User: The target is the YokE-like PH domain-containing protein.

Target sequence: MGLILKIEEVHEHLAAFNLLTPELQETLVYAQVMPSTGQFLLFGAYATLINGAYYVMGLEKERVVLVPLNKLTGKIDKKIEPIFIPHGELVDVQCKKGRMMNSVTFTGDEQELTVKISKVAMGMRWHKDNIPAFMDGAMALEAKVATKTIE

Starting minibinder: MSEEDRQLIQRAIDVIEDEQALRRQIMIGIEQGVDDLEQWGDLAKEGKLIAAERVNVIADIRRRLQ

A model of the two together, with the target as the first chain:
């Protein structure tokens, strides 16, 4: 299908919503998402996440950003705005570095989201280039949330 | 279920998911005509590691079934 996504397409989409920043750009990765439910109440963000579907993910200082990709074409739907998961809605974050797949599990009060980040995304060098920054940011978030739960 | 059994099952699941991801990337690379040898090399490297773990997981499962 249309499974190769150029980073310029992602940048254009984010810019159209006034979201394009250097910090976000450095962490953009291609990810498969696996929510505990197929429903919006993830972390207070009202959106539907499709189990097993692909998204472009990025990290901001105080929130996670997800850009939905069309399930059939693998391309960005220009009319669909990004989904945000505020860090304040998280009660736990667990990072796992694997052989082929890295994963991050974001846990909120009522549900959780696991994202899978392949070390290889054919045709998308930007993905490989950004994995270190994404995983470093996710591990920093893991530590931040762990400190928050200690009162 | 024992913690050893749970961990072995998780290892098996991880290998299956790794193989699914590998197959997907192979198909994308072929279908889209990717000609980047570094990316194909990366994929082959991961494939070798996954194959080795699959052998180990199957062997461990067989030992538990004895």
């Amino acid at each position: 299908m249309g499974l190769i996504l150029k980073i310029e397409e992602v940048h254009e989409h984010l810019a159209a919503f006034n979201l394009l920043t250097p910090e976000l750009q450095e962490t953009l990765v291609y990810a498969q998402v696996m929510p505990s439910t197929g429903q919006f109440l993830l972390f207070g963000a009202y959106a539907t996440l499709i189990n097993g579907a692909y998204y472009v993910m990025g990290l901001e200082k105080e929130r996670v950003v997800l850009v939905p990709l069309n399930k059939l074409t693998g391309k960005i739907d220009k009319k669909i705005e990004p989904i945000f998961i505020p860090h304040g809605e998280l009660v736990d974050v667990q990072c796992k570095k694997g052989r082929m797949m890295n994963s991050v599990t974001f846990t909120g009060d009522e549900q959780e989201l696991t994202v899978k980040i392949s070390k290889v995304a054919m045709g998308m060098r930007w993905h490989k280039d950004n994995i270190p920054a994404f995983m470093d940011g996710a591990m920093a978030l893991e530590a931040k949330v762990a400190t928050k739960t200690i009162e | 279920m024992s913690e050893e059994d749970r961990q072995l099952i998780q290892r098996a699941i991880d290998v299956i998911e790794d193989e699914q991801a590998l197959r997907r990337q192979i198909m994308i690379g072929i279908e889209q005509g990717v000609d980047d040898l570094e990316q194909w090399g990366d994929l082959a490297k991961e494939g070798k590691l996954i194959a080795a773990e699959r052998v180990n997981v199957i062997a461990d499962i067989r030992r538990r079934l004895q």

None of these binders has been made or tested; all structures and binding effects are predictions.

Is Glu31Phe in the binder favourable or unfavourable for binding?

Model: Glu31, on helix 1, has no steady contact with the target. The change is predicted to be neutral. Phenylalanine finds no lasting partner either, so its ring probably has little to bury against. The starting sequence remains the working design.

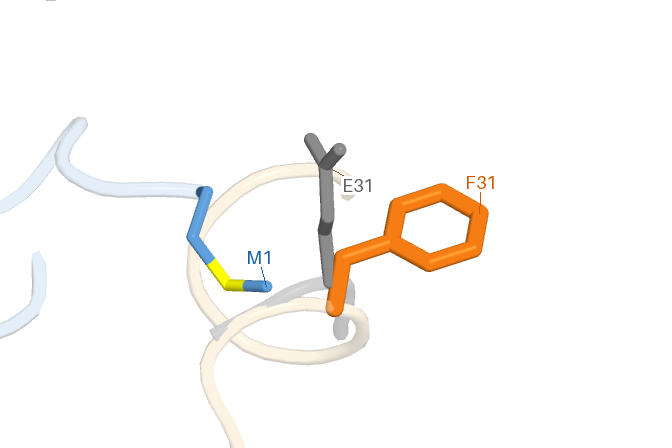
Glu31Phe is shown near target Met1, with the old side chain gray, the new one orange and the target blue. Only one of the repeated predictions is pictured each time, with dashes for its possible hydrogen bonds; a bond that most other predictions lack is treated as absent in the text.

User: Imagine a version differing only by Ile13Glu. How would its affinity compare?

Model: Ile13, on helix 1, also lacks a steady target contact. Predicted affinity is roughly unchanged, so the working design stays. Glu13 remains off the interface, which may explain the tolerance. Elsewhere, binder Glu17 gains packing against target Met101 and Lys116, while binder Ile28 loses target Leu3.

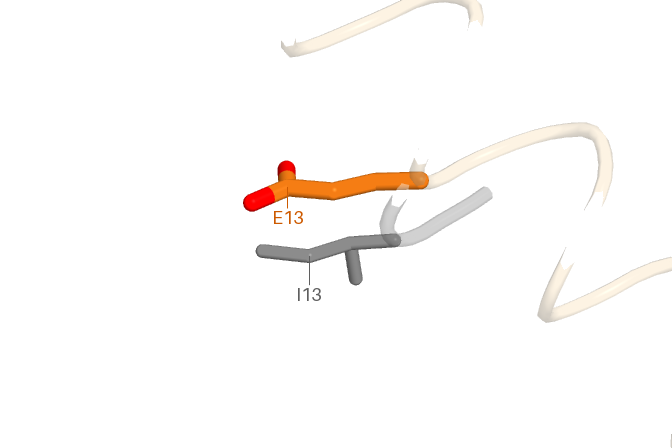
Ile13Glu is shown with no target residue close enough to draw.

User: Where does Gln32Ile + Leu49Asp land relative to the working design?

Model: Gln32, on helix 1, rests against target Ile4, and Leu49, on helix 2, grazes target Arg99. The variant is predicted to land on par and is not kept. Ile32 touches target Leu3 and Ile4, Asp49 settles against Arg99, and binder Gln25 picks up target Met100. The added contacts apparently bring no net benefit.

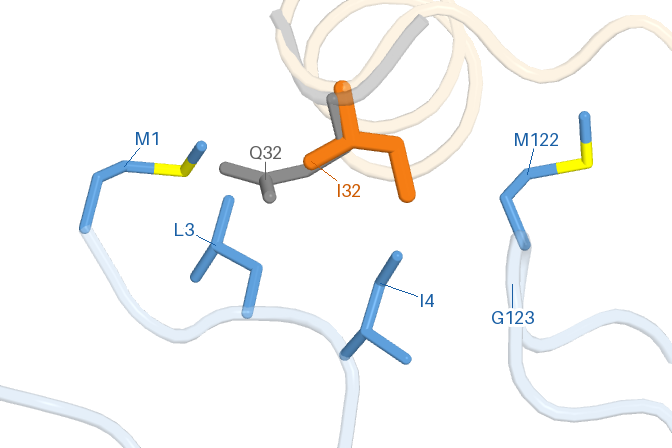
Gln32Ile is shown with target Met1, Leu3, Ile4, Met122 and Gly123.

User: Does binding rise after Ile50Leu?

Model: Ile50, on helix 2, lies against target Met100. Predicted binding falls, so isoleucine stays. Leu50 holds no steady target contact. The two side chains are equally large and both hydrophobic, so the position of the branch probably decides whether they meet the methionine.

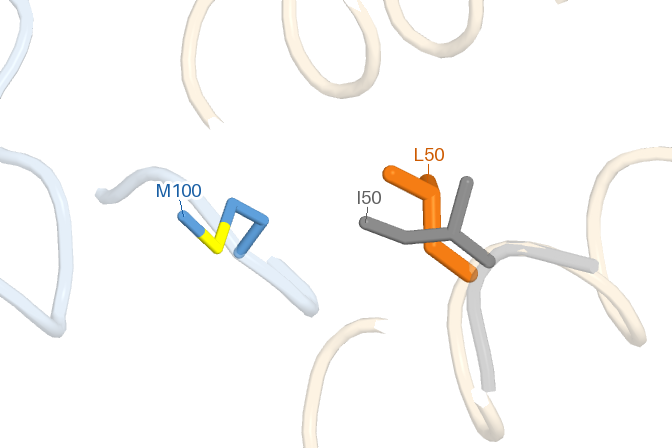
Ile50Leu is shown with target Met100.

User: Should Ala21Gly + Asp42Ser bind worse than the working design?

Model: Ala21, on helix 1, nestles against target Met100 and Met101, while Asp42, on helix 2, forms a salt bridge with target Lys128. Yes, the pair is predicted to bind far worse and is dropped. No reliable bound arrangement emerges from which to read new contacts. Glycine may cost packing and loosen the helix, and serine removes a charge, but this step cannot separate their effects.

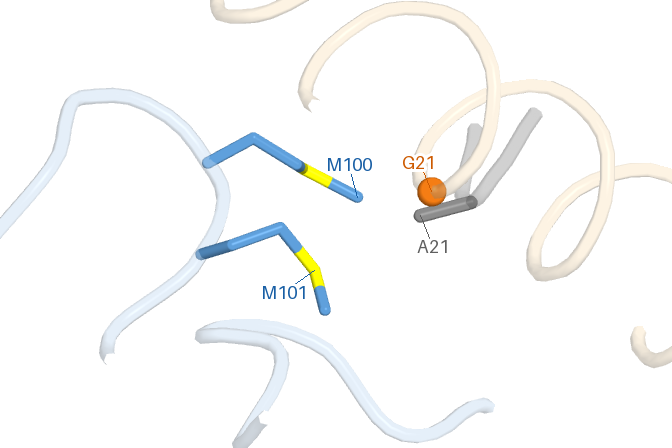
Ala21Gly is shown with target Met100 and Met101.

User: Is Leu22Arg + Leu49Asp favourable or unfavourable?

Model: Leu22, on helix 1, only brushes target Met100, as Leu49 does target Arg99. The pair is predicted to be favourable and becomes the working design. Arg22 now packs against Met100 and Asp49 against Arg99, and binder Gln39 gains a hydrogen bond to the backbone of target Ala121. Arginine's long stem may suit methionine, and aspartate may suit the positive charge nearby. Neither earns sole credit, particularly as Leu49Asp also appears in the earlier neutral pair.

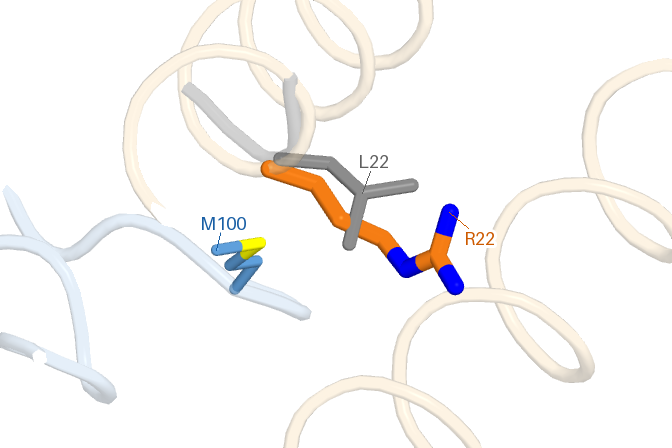
Leu22Arg is shown with target Met100.

User: If Leu43Ile is the only difference from this new working design, how does affinity compare?

Model: Leu43, on helix 2, sits against target Val120 and Met122. Predicted affinity is lower, so leucine stays. Ile43 touches the same residues, so the contacts do not explain the loss. Branching nearer the backbone might fit less well or favour the helix less.

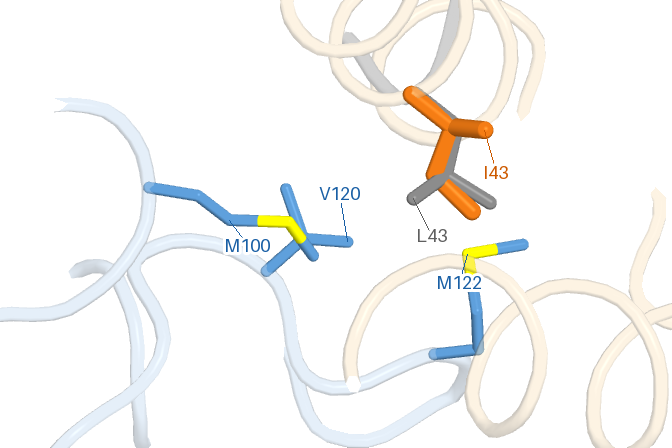
Leu43Ile is shown with target Met100, Val120 and Met122.

User: Where does Gly29Tyr land?

Model: Gly29, on helix 1, makes only glancing contact with target Met122. The variant is predicted to land far below the working design and is set aside. It cannot be placed on the target with confidence. A likely reading is that glycine leaves room for close approach, which a bulky ring obstructs.

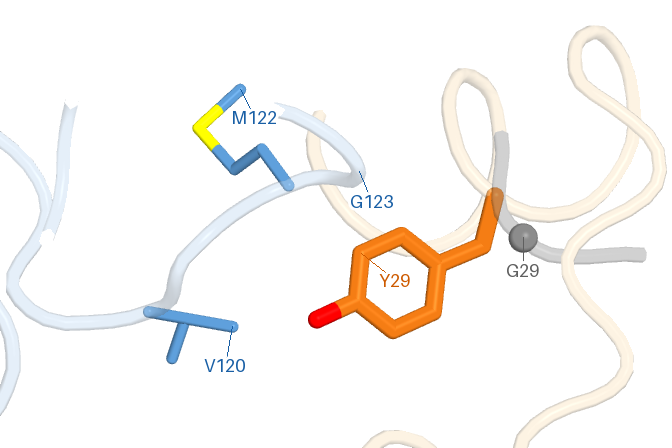
Gly29Tyr is shown with target Val120, Met122 and Gly123.

User: Does Trp40Ile raise binding?

Model: Trp40, on helix 2, presses against target Met122. No, predicted binding falls, and tryptophan stays. Ile40 hardly reaches Met122, although binder Ile28 now meets that residue and binder Asp42 meets target Val120. The smaller side chain probably cannot replace the broad surface that tryptophan offers the methionine.

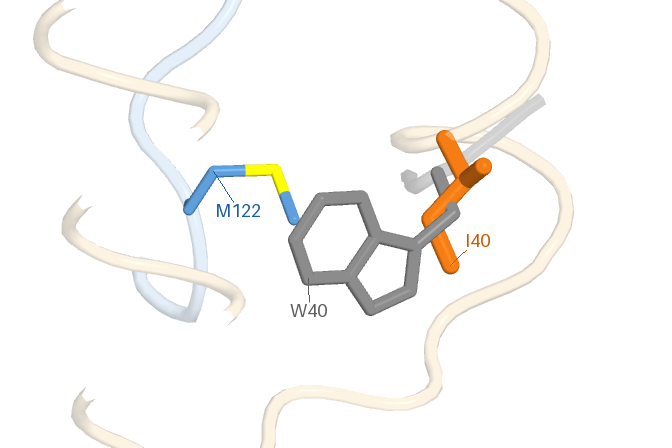
Trp40Ile is shown with target Met122.

User: Should we expect Ala21Glu + Arg22Leu to bind worse?

Model: Ala21 contacts target Met100 and Met101, and Arg22 also leans on Met100. No, predicted binding is about the same, and the working design is unchanged. Glu21 keeps both methionines and adds packing and a hydrogen bond with target Ser118. Leu22 still meets Met100, and binder Ile50 gains target Arg99. Both changes could be harmless, or the new hydrogen bond could offset losing the arginine.

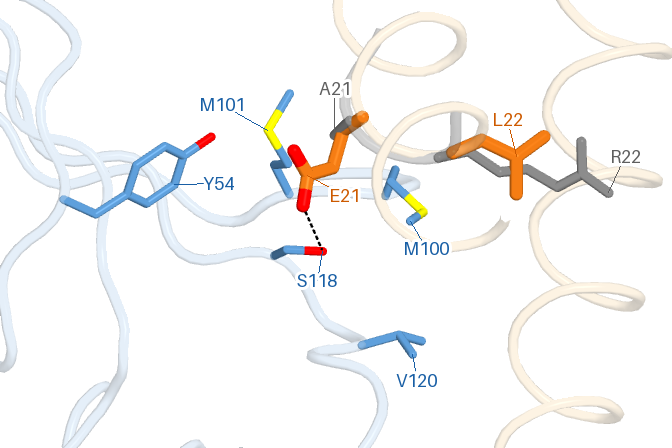
Ala21Glu + Arg22Leu is shown with target Tyr54, Met100, Met101, Ser118 and Val120.

User: Is Arg22Ala + Gln32Asp favourable or unfavourable?

Model: In the working design, Arg22 touches target Met100, and Gln32 touches target Leu3 and Ile4. The prediction is unfavourable, so neither change is kept. Ala22 still meets Met100. Asp32 lies against target Gly2 and Ile4 and hydrogen-bonds to the backbone of Leu3 and Ile4, while binder Gln39 loses its bond to target Ala121. Alanine's smaller surface or the cost of stripping water from aspartate could be responsible.

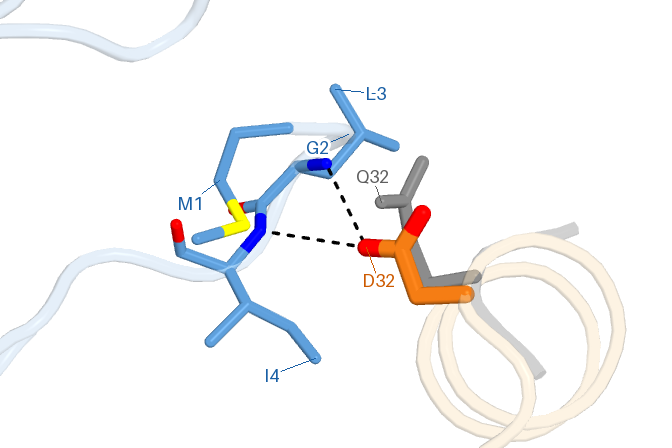
Gln32Asp is shown with target Met1, Gly2, Leu3 and Ile4.

User: Imagine Ala21Phe alone. How would affinity compare?

Model: Ala21 tucks its methyl group against target Met100 and Met101. Predicted affinity is far lower, so alanine stays. Phe21 contacts the target's Gln32, Tyr54, Met101 and Ser118 but no longer Met100, and binder Gln25 loses its packing against target Val120 and Ala121. Since flexible glutamate is tolerated here alongside Arg22Leu, the trouble is probably the ring's rigid bulk shifting the helix.

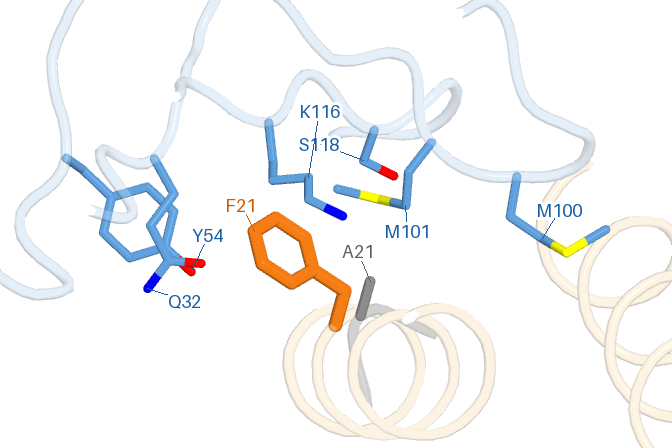
Ala21Phe is shown with target Gln32, Tyr54, Met100, Met101, Lys116 and Ser118.

User: Where does Gln39Leu stand against the working design?

Model: Gln39, on helix 2, hydrogen-bonds to the backbone of target Ala121 and Gly123 and rests on Met122. The variant is predicted to be on par and is not adopted. Leu39 trades those bonds for packing against target Val120, Met122 and Lys128, and binder Glu38 gains packing with target Arg125. Binder Arg24 loses its hydrogen bond to target Tyr30, while target Arg99 loses its contact with binder Asp49 and its salt bridge with binder Glu53. Nonpolar gains plausibly balance polar losses.

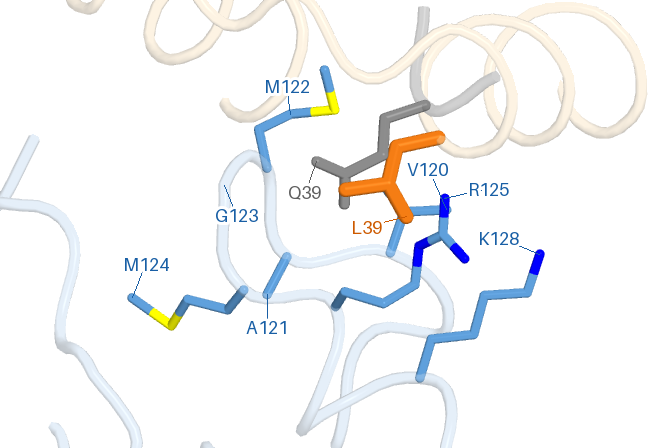
Gln39Leu is shown with target Val120 through Arg125 and Lys128.

User: Does binding rise after Arg24Leu + Gln39Thr?

Model: Arg24, on helix 1, hydrogen-bonds to target Tyr30 and Tyr54 and lies against the latter. Gln39 bonds to the target backbone on either side of Met122. No, predicted binding falls sharply, and the pair is dropped. Leu24 scarcely reaches Tyr54, and Thr39 touches Met122 without the backbone bonds; binder Ile28 also gains Met122. Losing hydrogen bonds at both sites with little replacement packing is a likely cause, though each change's share is unknown.

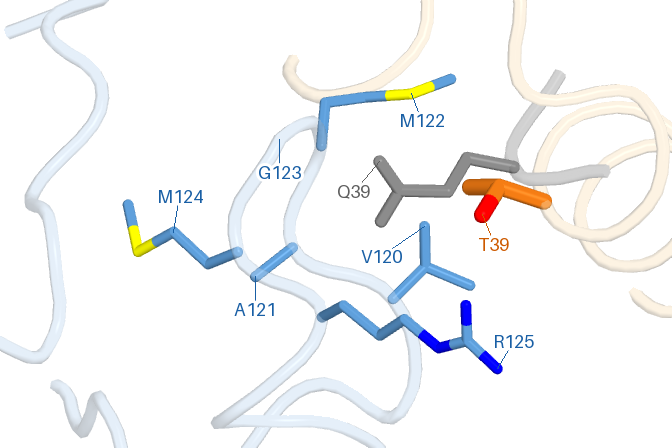
Gln39Thr is shown with target Val120 through Arg125.

User: Should Glu46Tyr bind worse than the working design?

Model: Glu46, on helix 2, contacts target Met100. No, the variant is predicted to bind better and becomes the working design. Tyr46 keeps Met100 and adds target Lys119 and Val120. Its ring probably covers the methionine, the valine and the lysine's hydrocarbon stem better than a charged glutamate can.

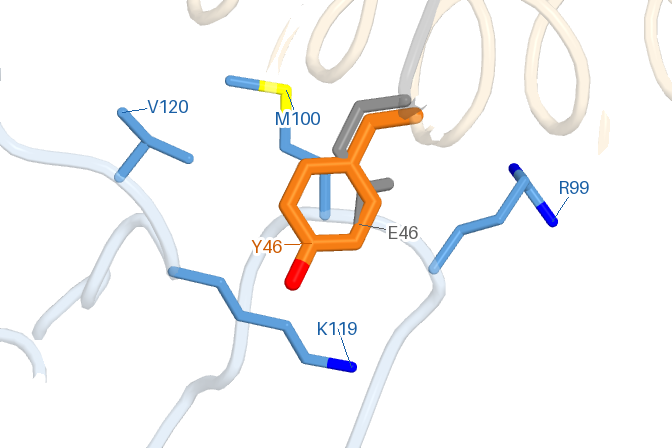
Glu46Tyr is shown with target Arg99, Met100, Lys119 and Val120.

User: Is Val34Ile favourable or unfavourable?

Model: Val34, in the loop between the binder's helices, touches target Met122 and Gly123. The change looks neutral in the predictions, so valine stays. Ile34 keeps both contacts and reaches target Ile4, but one extra carbon probably buries too little to matter.

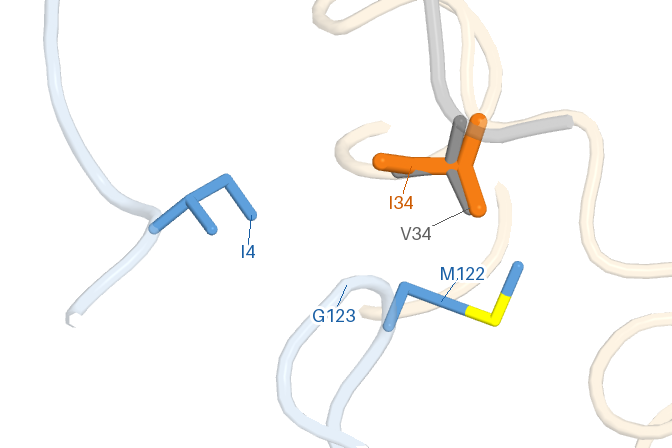
Val34Ile is shown with target Ile4, Met122 and Gly123.

User: Which design is best overall, and what does this target want from a binder?

Model: The best carries Leu22Arg + Glu46Tyr + Leu49Asp. It is predicted to bind far better than the start, with a confidently modelled interface.

Final sequence: MSEEDRQLIQRAIDVIEDEQARRRQIMIGIEQGVDDLEQWGDLAKYGKDIAAERVNVIADIRRRLQ

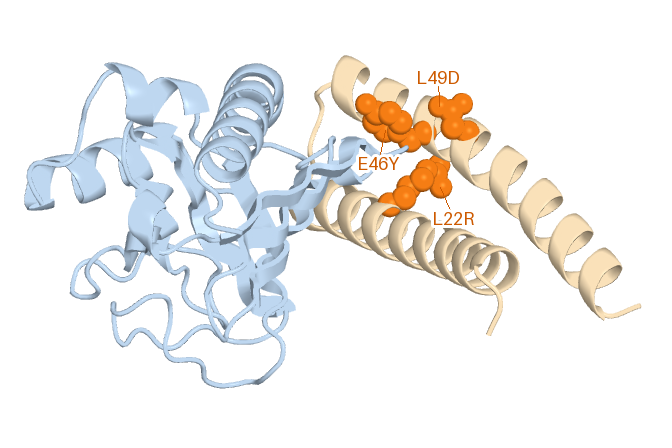
The final complex is shown with the target pale blue, the binder pale orange, and the side chains from Leu22Arg + Glu46Tyr + Leu49Asp as orange spheres.

The predictions favour well-fitted packing around two target loop residues, Met100 and Met122. On the binder, that means aromatic Tyr46 and hydrophobic Ile50 against the first, and broad Trp40 and aliphatic Leu43 against the second. Binder Arg22 and Asp49 are favoured as a pair.

Polar contacts complete the modelled interface. Binder Arg24 hydrogen-bonds to target Tyr54, and binder Gln25 and Gln39 to the backbone around target Met122, although leucine serves comparably at position 39. The binder's acidic Asp14, Glu17, Asp18, Asp36, Glu38 and Asp42 pair with target lysines and arginines, but no step isolates their value.

The predictions argue against large rings at binder positions 21 and 29, isoleucine at 40, and even swapping leucine and isoleucine at 43 or 50. They also disfavour the side-chain-shortening pairs Ala21Gly + Asp42Ser, Arg22Ala + Gln32Asp and Arg24Leu + Gln39Thr. Binder positions 13, 31 and 34 tolerate the changes tried, with no predicted gain.